Designing a minibinder against a YafQ family toxin

How do you hold on to a surface where a few hydrophobic side chains lie among long, flexible, charged ones? That was the problem posed by this site on a bacterial YafQ family toxin, from a type II toxin-antitoxin system. Its helices offered leucines and a tyrosine to cover, but a partner also had to accommodate the lysines, arginine and acids around them, which are costly to take out of water.

The target had this sequence: MRKVKSGSQFRKDLKRYKNDTTKLEKLYDIVGFLERCEDIPKEFKPHMLSGNYAGHMECHVENDFLLIWIDDEVVKLVRLGSHSELFGKKKKR

The starting design was this 85-residue minibinder: NPPILLLRLELELKSGKKVIIEVYDDGSIKIEVYNISGKGEELEATVNLKLKSAKKALAVGRLYMTAWFSEEEVEEIMREVKKKQ

The predicted pose of the binder on its target:
């Protein structure tokens, strides 16, 4: 199993969702796959980000609930949130 | 029936923080974070969650603890949790 580390912005992001049990359980499931070095199921649309985010991975925990991490020997959780929160209105999807 | 307390941990860390964790069989978890000073203990944060199981509650609780504790501190806390299971 790999260790999981949380970045400072991820920790701030996480606090916003403490009352959303459904999102937290889905997040737990995704982090579990990463810890066990297992493929995230395709339904979560895991993919690598490009450009300035080279080396960052993203998946859709829900349609508009995104997890961004760095996929290394240690899993580094970077961001958590809606598309608008993470990328702003200029990059709507 | 009221939920059954499965685990209670009270742990003071070298950083001057203290954590209290209570986990119940219905998937409820309470985590309290304190700062300790010469004037006593000051409550810094409380996390109350209810997940589908105690195992899930602990796993999500661990992620929340990273907001107040270093990775080394979270590892120490989780080692002490395992001793009580």
């Amino acid at each position: 199993m790999r260790k999981v580390k949380s970045g400072s912005q991820f920790r701030k992001d996480l606090k916003r969702y403490k009352n959303d049990t459904t999102k937290l359980e889905k997040l737990y499931d995704i982090v579990g796959f990463l810890e066990r070095c297992e493929d995230i199921p395709k339904e979560f649309k895991p993919h690598m980000l490009s450009g300035n985010y080279a080396g960052h991975m993203e998946c859709h925990v829900e349609n508009d609930f995104l997890l961004i991490w760095i996929d290394d020997e240690v899993v580094k959780l970077v961001r958590l949130g809606s598309h608008s929160e993470l990328f702003g209105k200029k990059k709507k999807r | 029936n009221p939920p059954i307390l499965l685990l209670r941990l009270e742990l003071e860390l070298k950083s001057g923080k203290k954590v209290i964790i209570e986990v119940y069989d219905d998937g409820s978890i309470k985590i309290e974070v304190y700062n300790i000073s010469g004037k006593g203990e000051e409550l810094e944060a409380t996390v109350n969650l209810k997940l589908k199981s105690a195992k899930k509650a602990l796993a999500v609780g661990r992620l929340y603890m990273t907001a107040w504790f270093s990775e080394e501190e979270v590892e120490e806390i989780m080692r002490e949790v395992k001793k009580k299971q």

Every structure and effect here came from computational assessment of the interface, and none from experiment.

At the start, the binder's first helix lay against the target's helices, its fourth strand and the following loop met target K18 and E25, and its second helix offered glutamates to target K3 and K5. Each variant was made by mutating the best binder so far, which I'll call the parent sequence.

The first variant combined K50->S, in the fourth strand, with E71->V, in the second helix, and was predicted to leave binding about the same. Lysine and serine alike only grazed target T21. Valine gave up the salt bridge to target K5 and rested against target K3 and K5 instead, perhaps an even trade. The starting design remained the parent sequence.

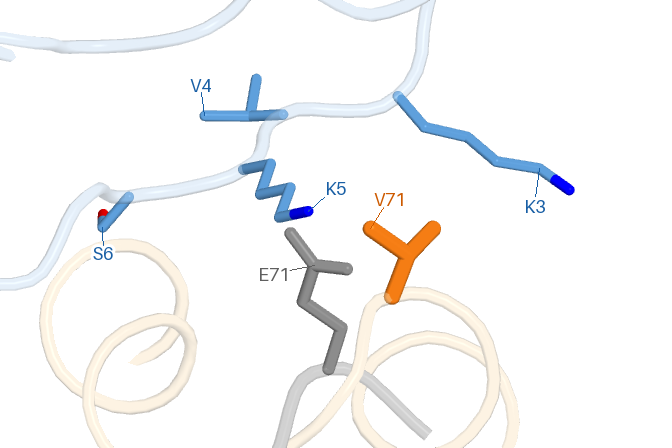
E71->V beside target K3 and K5, with the old side chain in gray, the new one in orange and target residues in blue. The close-ups each come from a single predicted structure, whose polar contacts are dashed; some don't hold up in repeat predictions, and the text doesn't count them.

Pairing T66->V, in the first helix, with E71->D was predicted to boost binding greatly. Threonine had leaned on target R11 and made a backbone hydrogen bond to it, whereas valine sat against target S6. The shorter acid at 71 switched its salt bridge from target K5 to R11. The whole binder shifted, so that its K52 left target E25, its V47 met target K18, and its N48 and L49 engaged target N19. The new seating probably mattered, though neither mutation can be credited alone. Both were carried forward.

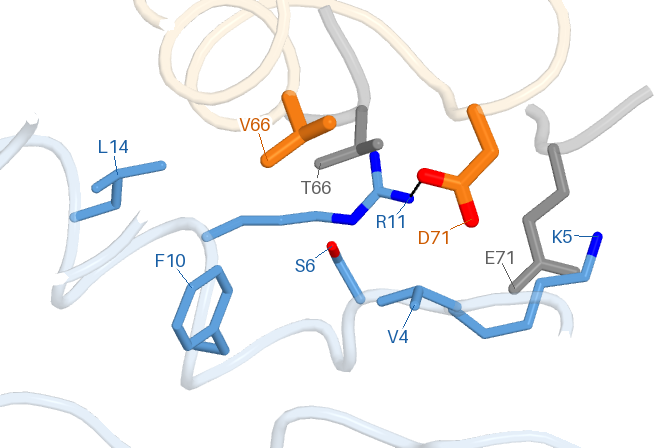
T66->V and E71->D, with target residues including K5, S6 and R11.

With A67->G, in the first helix, predicted binding diminished sharply. Alanine had nestled against target L14 and K15, while glycine scarcely reached target R11. The binder moved, and its fourth strand lost hold of target N19. Glycine likely cost both a well-placed methyl group and some helix stability, so alanine stayed.

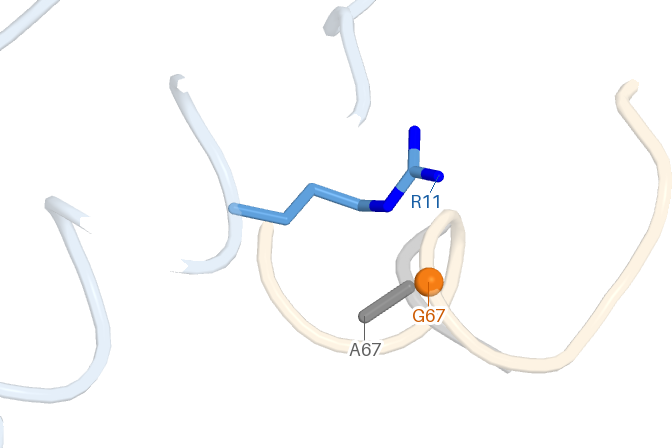
A67->G near target R11, with the old binder laid onto the new pose.

A variant carrying A67->S and D71->N was predicted to diminish binding severely. No reliable bound arrangement emerged, so we can reason only from the old contacts. Serine would bring a hydroxyl to the hydrophobic contact with target L14, and asparagine would remove the charge that paired with target R11. Either could have been responsible, and neither was kept.

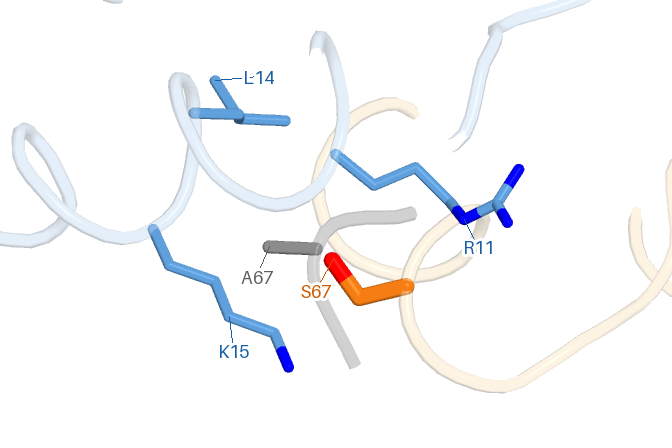
A67->S with target R11, L14 and K15.

The mutation L11->K, in the binder's first strand, was predicted to boost binding. Neither leucine nor lysine made a lasting contact with the target, so the contacts don't explain the gain. An indirect effect on the binder's own fold or surface is possible. The lysine joined the parent sequence.

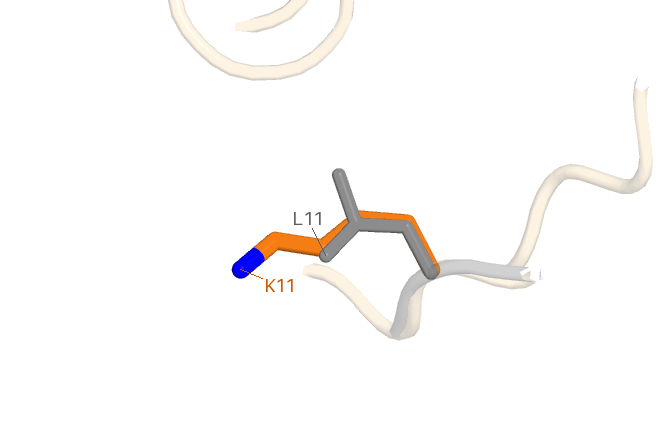
L11->K on the binder, with no target residue close enough to be drawn.

Next came D71->E, which greatly diminished predicted binding. Aspartate had formed the salt bridge to target R11, and with glutamate the binder could not be placed with confidence. Notice that the charge was the same and only one methylene was added. Glutamate had been workable in the starting design, so the need for a shorter acid probably belonged to the new seating. Aspartate was retained.

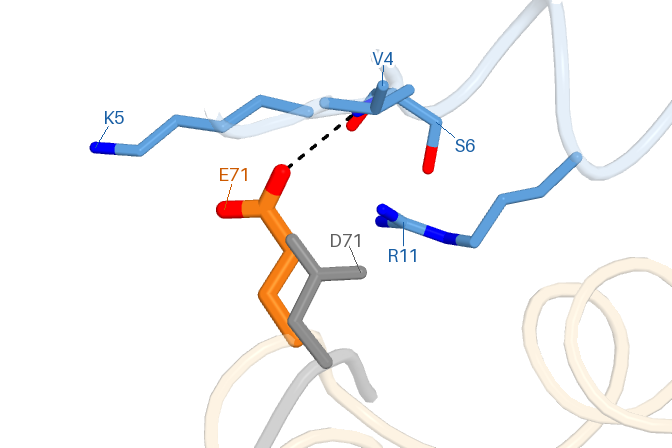
D71->E with target V4, K5, S6 and R11.

Together, L49->Y in the fourth strand and K56->L in the first helix were predicted to diminish binding heavily. Binder L49 had fitted against target N19, T21 and L24. Binder K56 had done two jobs, lying along target E25 and Y28 while pairing its charge with target E25 and D29. The variant gave no trustworthy complex. Crowding by tyrosine and loss of the salt bridges were both plausible causes, and the pair was dropped.

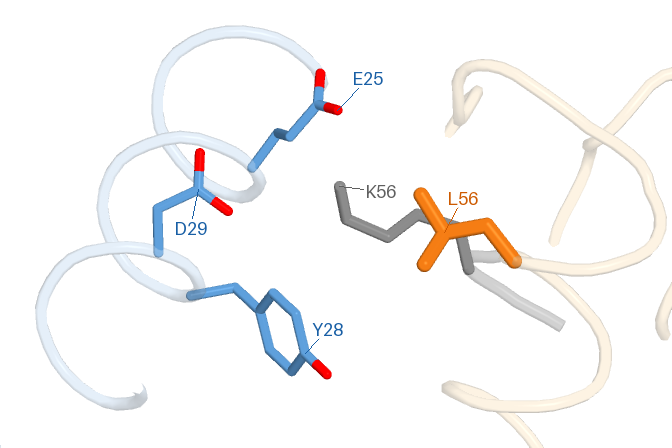
K56->L near target E25, Y28 and D29, with the variant laid onto the earlier design's pose.

Predicted binding also diminished steeply with N48->H, in the fourth strand, and W68->D, in the first helix. The backbone hydrogen bond from position 48 to target N19 disappeared, and aspartate only brushed target K15, where tryptophan had rested. The binder shifted and its V47 and L49 lost packing, which a new salt bridge from binder R62 to target E35 apparently could not repay. Neither mutation went forward.

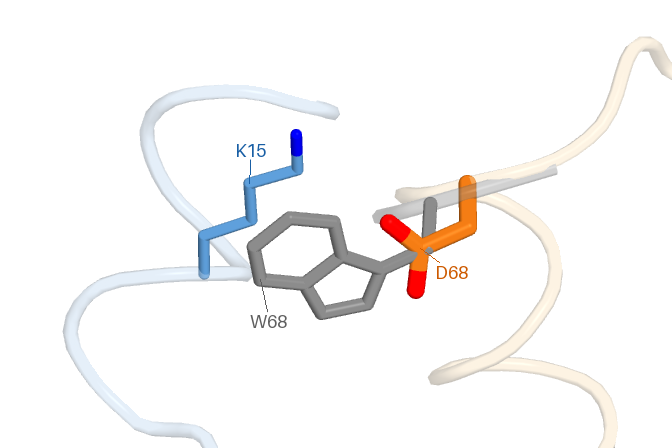
W68->D beside target K15.

The combination of L49->W and F69->Q, the latter in the loop between the binder's helices, was predicted to diminish binding greatly. Leucine had sat among target N19, T21 and L24, and phenylalanine had made a backbone hydrogen bond to target R11. The new complex was too uncertain to read. Tryptophan may have been too bulky, but the two effects could not be separated, and the parent sequence stood.

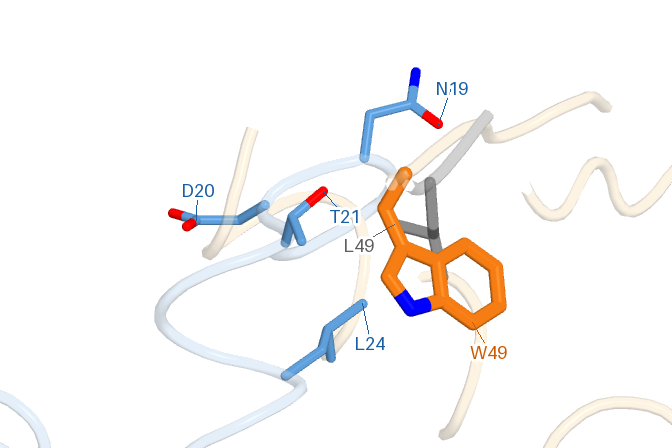
L49->W near target N19, T21 and L24, with the variant superimposed on the earlier design's pose.

On its own, F69->D diminished predicted binding by a wide margin and was discarded. The old contact was a backbone hydrogen bond to target R11, which aspartate could in principle also make, yet no dependable pose was found. Perhaps the aromatic ring helped shape the binder's loop. Putting an acid near an arginine was not enough.

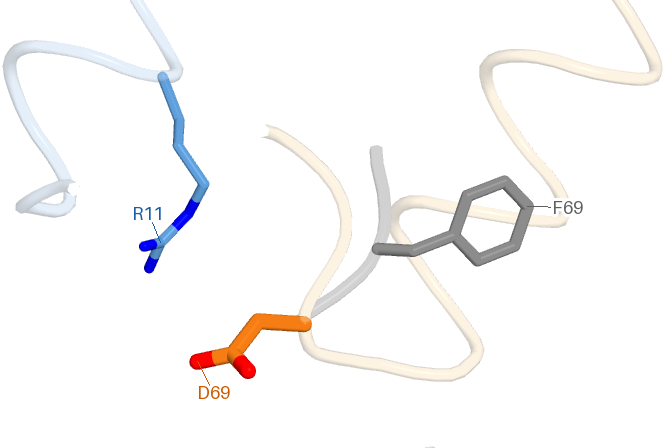
F69->D beside target R11.

For A59->Y, in the first helix, the prediction was greatly diminished binding. Alanine had lain directly against target Y28, and with tyrosine the binder found no convincing position. The likely reading is that the helix passed too close to the target's ring to admit a second one. Alanine stayed.

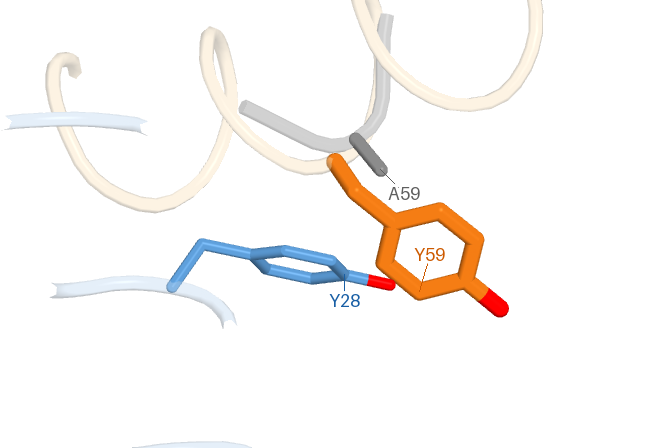
A59->Y beside target Y28.

The single mutation W68->E was predicted to diminish binding strongly, and it was set aside. Tryptophan had covered target K15, while glutamate left the binding mode unresolved. Remember that a lysine has four methylenes beneath its charge. This one seemed better served by a broad ring along that chain than by an opposite charge.

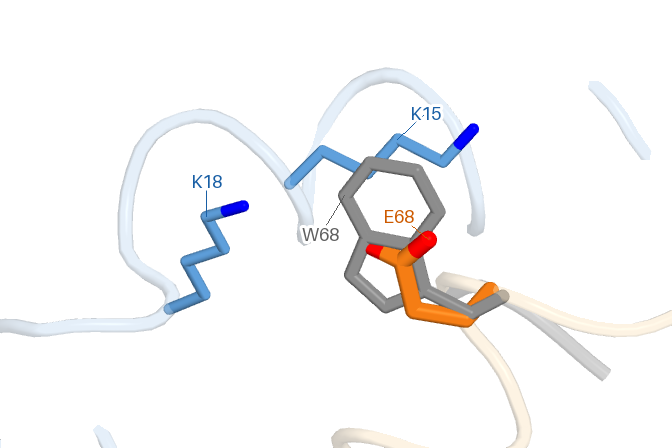
W68->E with target K15 and K18.

A variant with A59->P and F69->Y was predicted to diminish binding, though less drastically. Proline still touched target Y28, and tyrosine kept the backbone hydrogen bond to target R11. Binder K50 gained a backbone hydrogen bond to target T21, but binder L51, K56 and V60 lost packing against target T21, Y28 and E25, respectively. Proline may have distorted the helix, although the tyrosine cannot be cleared. Neither was adopted.

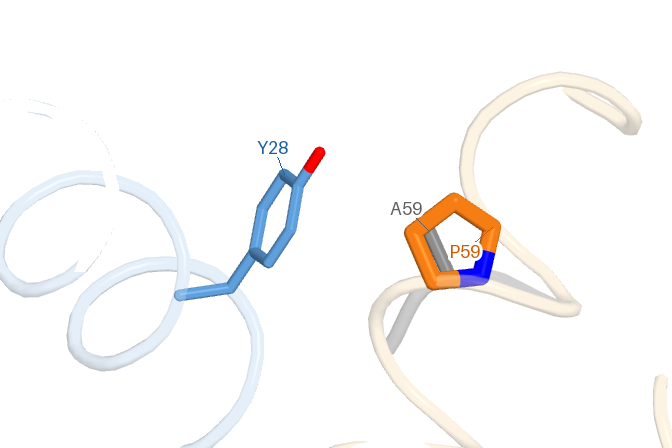
A59->P beside target Y28.

When L51->Y, in the loop after the fourth strand, accompanied D71->E, predicted binding diminished sharply. Leucine had contacted target T21 and E25, aspartate had paired with target R11, and the variant could not be reliably positioned. Because the glutamate alone had already done comparable damage, this told us little about tyrosine at 51. The parent sequence was unchanged.

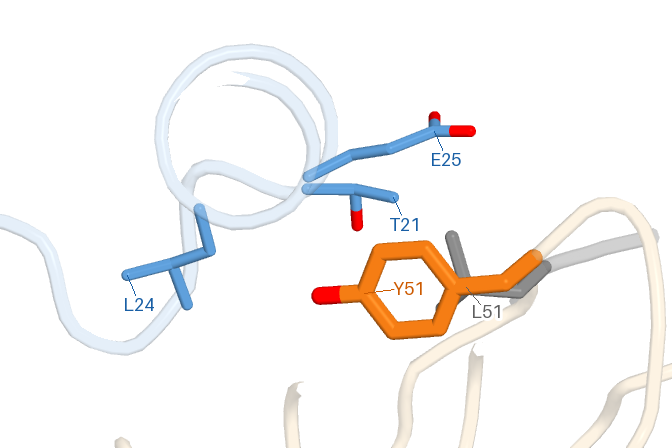
L51->Y with target T21, L24 and E25.

The mutation V66->I was predicted to diminish binding greatly. Isoleucine preserved the backbone hydrogen bond to target R11 but lost valine's contact with target S6. The binder's fourth strand also lost contacts with target K18 and N19, while new salt bridges formed to target K3 and E35. One extra carbon seemed enough to disturb the fit some distance away, and valine was kept.

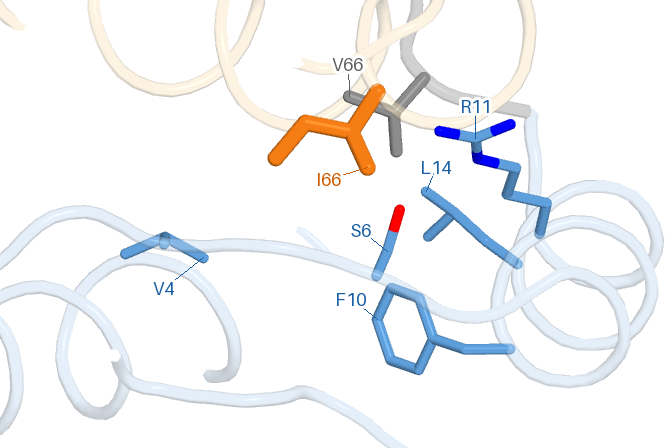
V66->I with target residues including S6, F10 and R11.

Introducing A45->V in the fourth strand with Y64->H in the first helix strongly diminished predicted binding. Valine reached target K18, where alanine had made no stable contact. Tyrosine had touched target L14, K15, K18 and L24. Histidine lost the contact with target K15, and its hydrogen bond went to the backbone of target K18 instead of K15. These modest changes don't readily explain so large a loss. Both mutations were left behind.

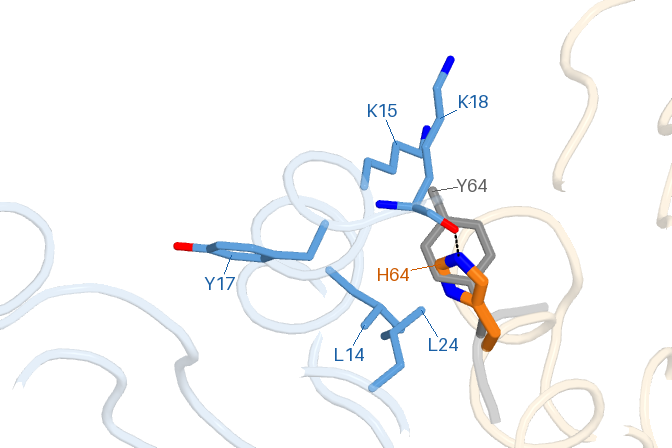
Y64->H with target residues including L14, K15, K18 and L24.

With V66->N, binding was predicted to diminish severely. Asparagine kept the backbone hydrogen bond to target R11 and leaned on that residue in place of target S6, much as the original threonine had. Binder V47 and N48 lost their contacts with target K18 and N19. Valine stayed, and the series suggested that this position needed a side chain both nonpolar and compact.

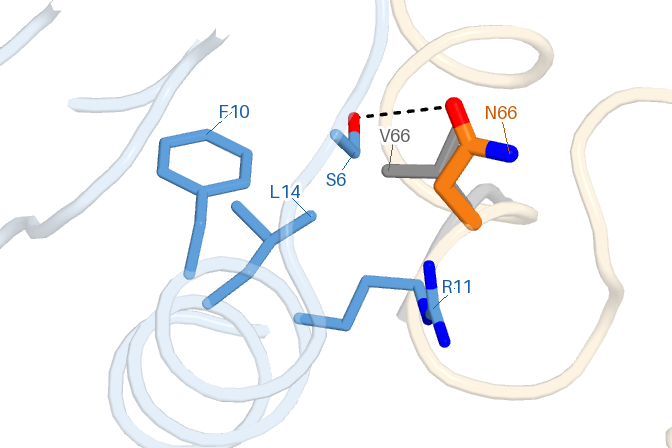
V66->N with target S6, F10, R11 and L14.

The mutation Y64->A was predicted to boost binding. Alanine only skimmed target L14 and L24, giving up tyrosine's broad packing and its hydrogen bond to the backbone of target K15. Binder V60 also left target E25, but binder T46 gained a backbone hydrogen bond to target K18, and binder W68 now lay against that lysine too. Removing the ring may have let the strand settle against the target's loop, an opportunity that histidine's ring might still have blocked. Alanine entered the parent sequence.

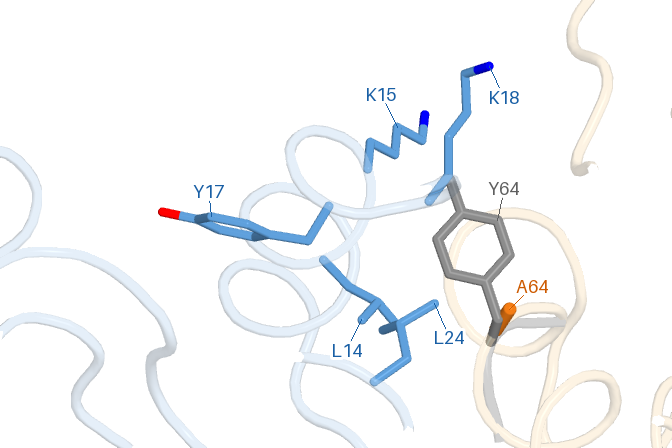
Y64->A with target residues including L14, K15, K18 and L24.

Making A59->G and M65->L together, both in the first helix, left predicted binding essentially unchanged. Glycine retained only a glancing contact with target Y28, and neither residue at 65 engaged the target consistently. Unless the two effects cancelled, smallness at 59 mattered more than the methyl group itself. The parent sequence was retained.

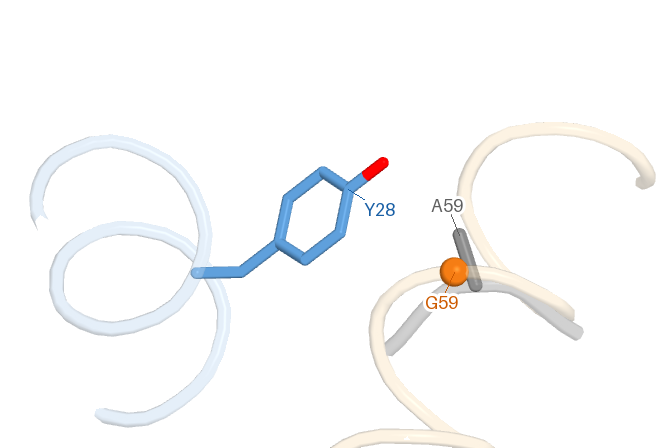
A59->G beside target Y28.

The best design overall therefore carried L11->K, Y64->A, T66->V and E71->D. It was predicted to bind far better than the starting design, through a confidently modelled interface.

Its sequence was: NPPILLLRLEKELKSGKKVIIEVYDDGSIKIEVYNISGKGEELEATVNLKLKSAKKALAVGRLAMVAWFSDEEVEEIMREVKKKQ

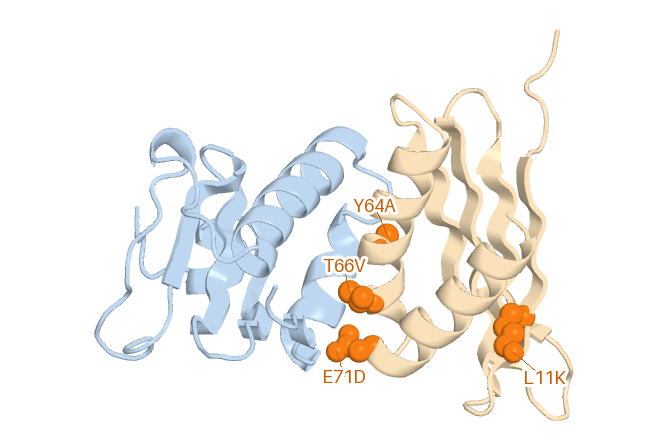
The whole final complex, with the target in pale blue, the binder in pale orange and the side chains that differ from the start as orange spheres.

So what did this target want from a binder? The predictions favored a closely fitted, largely nonpolar helix face. Binder V60 and L63 covered the patch formed by target L24, L27 and Y28, with a small residue at binder 59 and alanines at 64 and 67. Valine suited position 66, beside target S6, and tryptophan suited 68, across target K15 and K18. Alongside the helix, binder T46 and N48 made backbone hydrogen bonds to target K18 and N19, while binder V47, L49 and L51 supplied aliphatic packing.

The favored design placed its salt bridges toward the ends of this face, with lysine at 56 for target E25 and D29, and specifically aspartate at 71 for target R11. It also kept phenylalanine at 69 and, away from the interface, lysine at binder position 11. The predictions argued against a large ring at 59, glycine at 67, a larger or polar residue at 66, a longer acid at 71, and acids in place of the aromatics at 68 and 69, however inviting the target's nearby positive charges looked.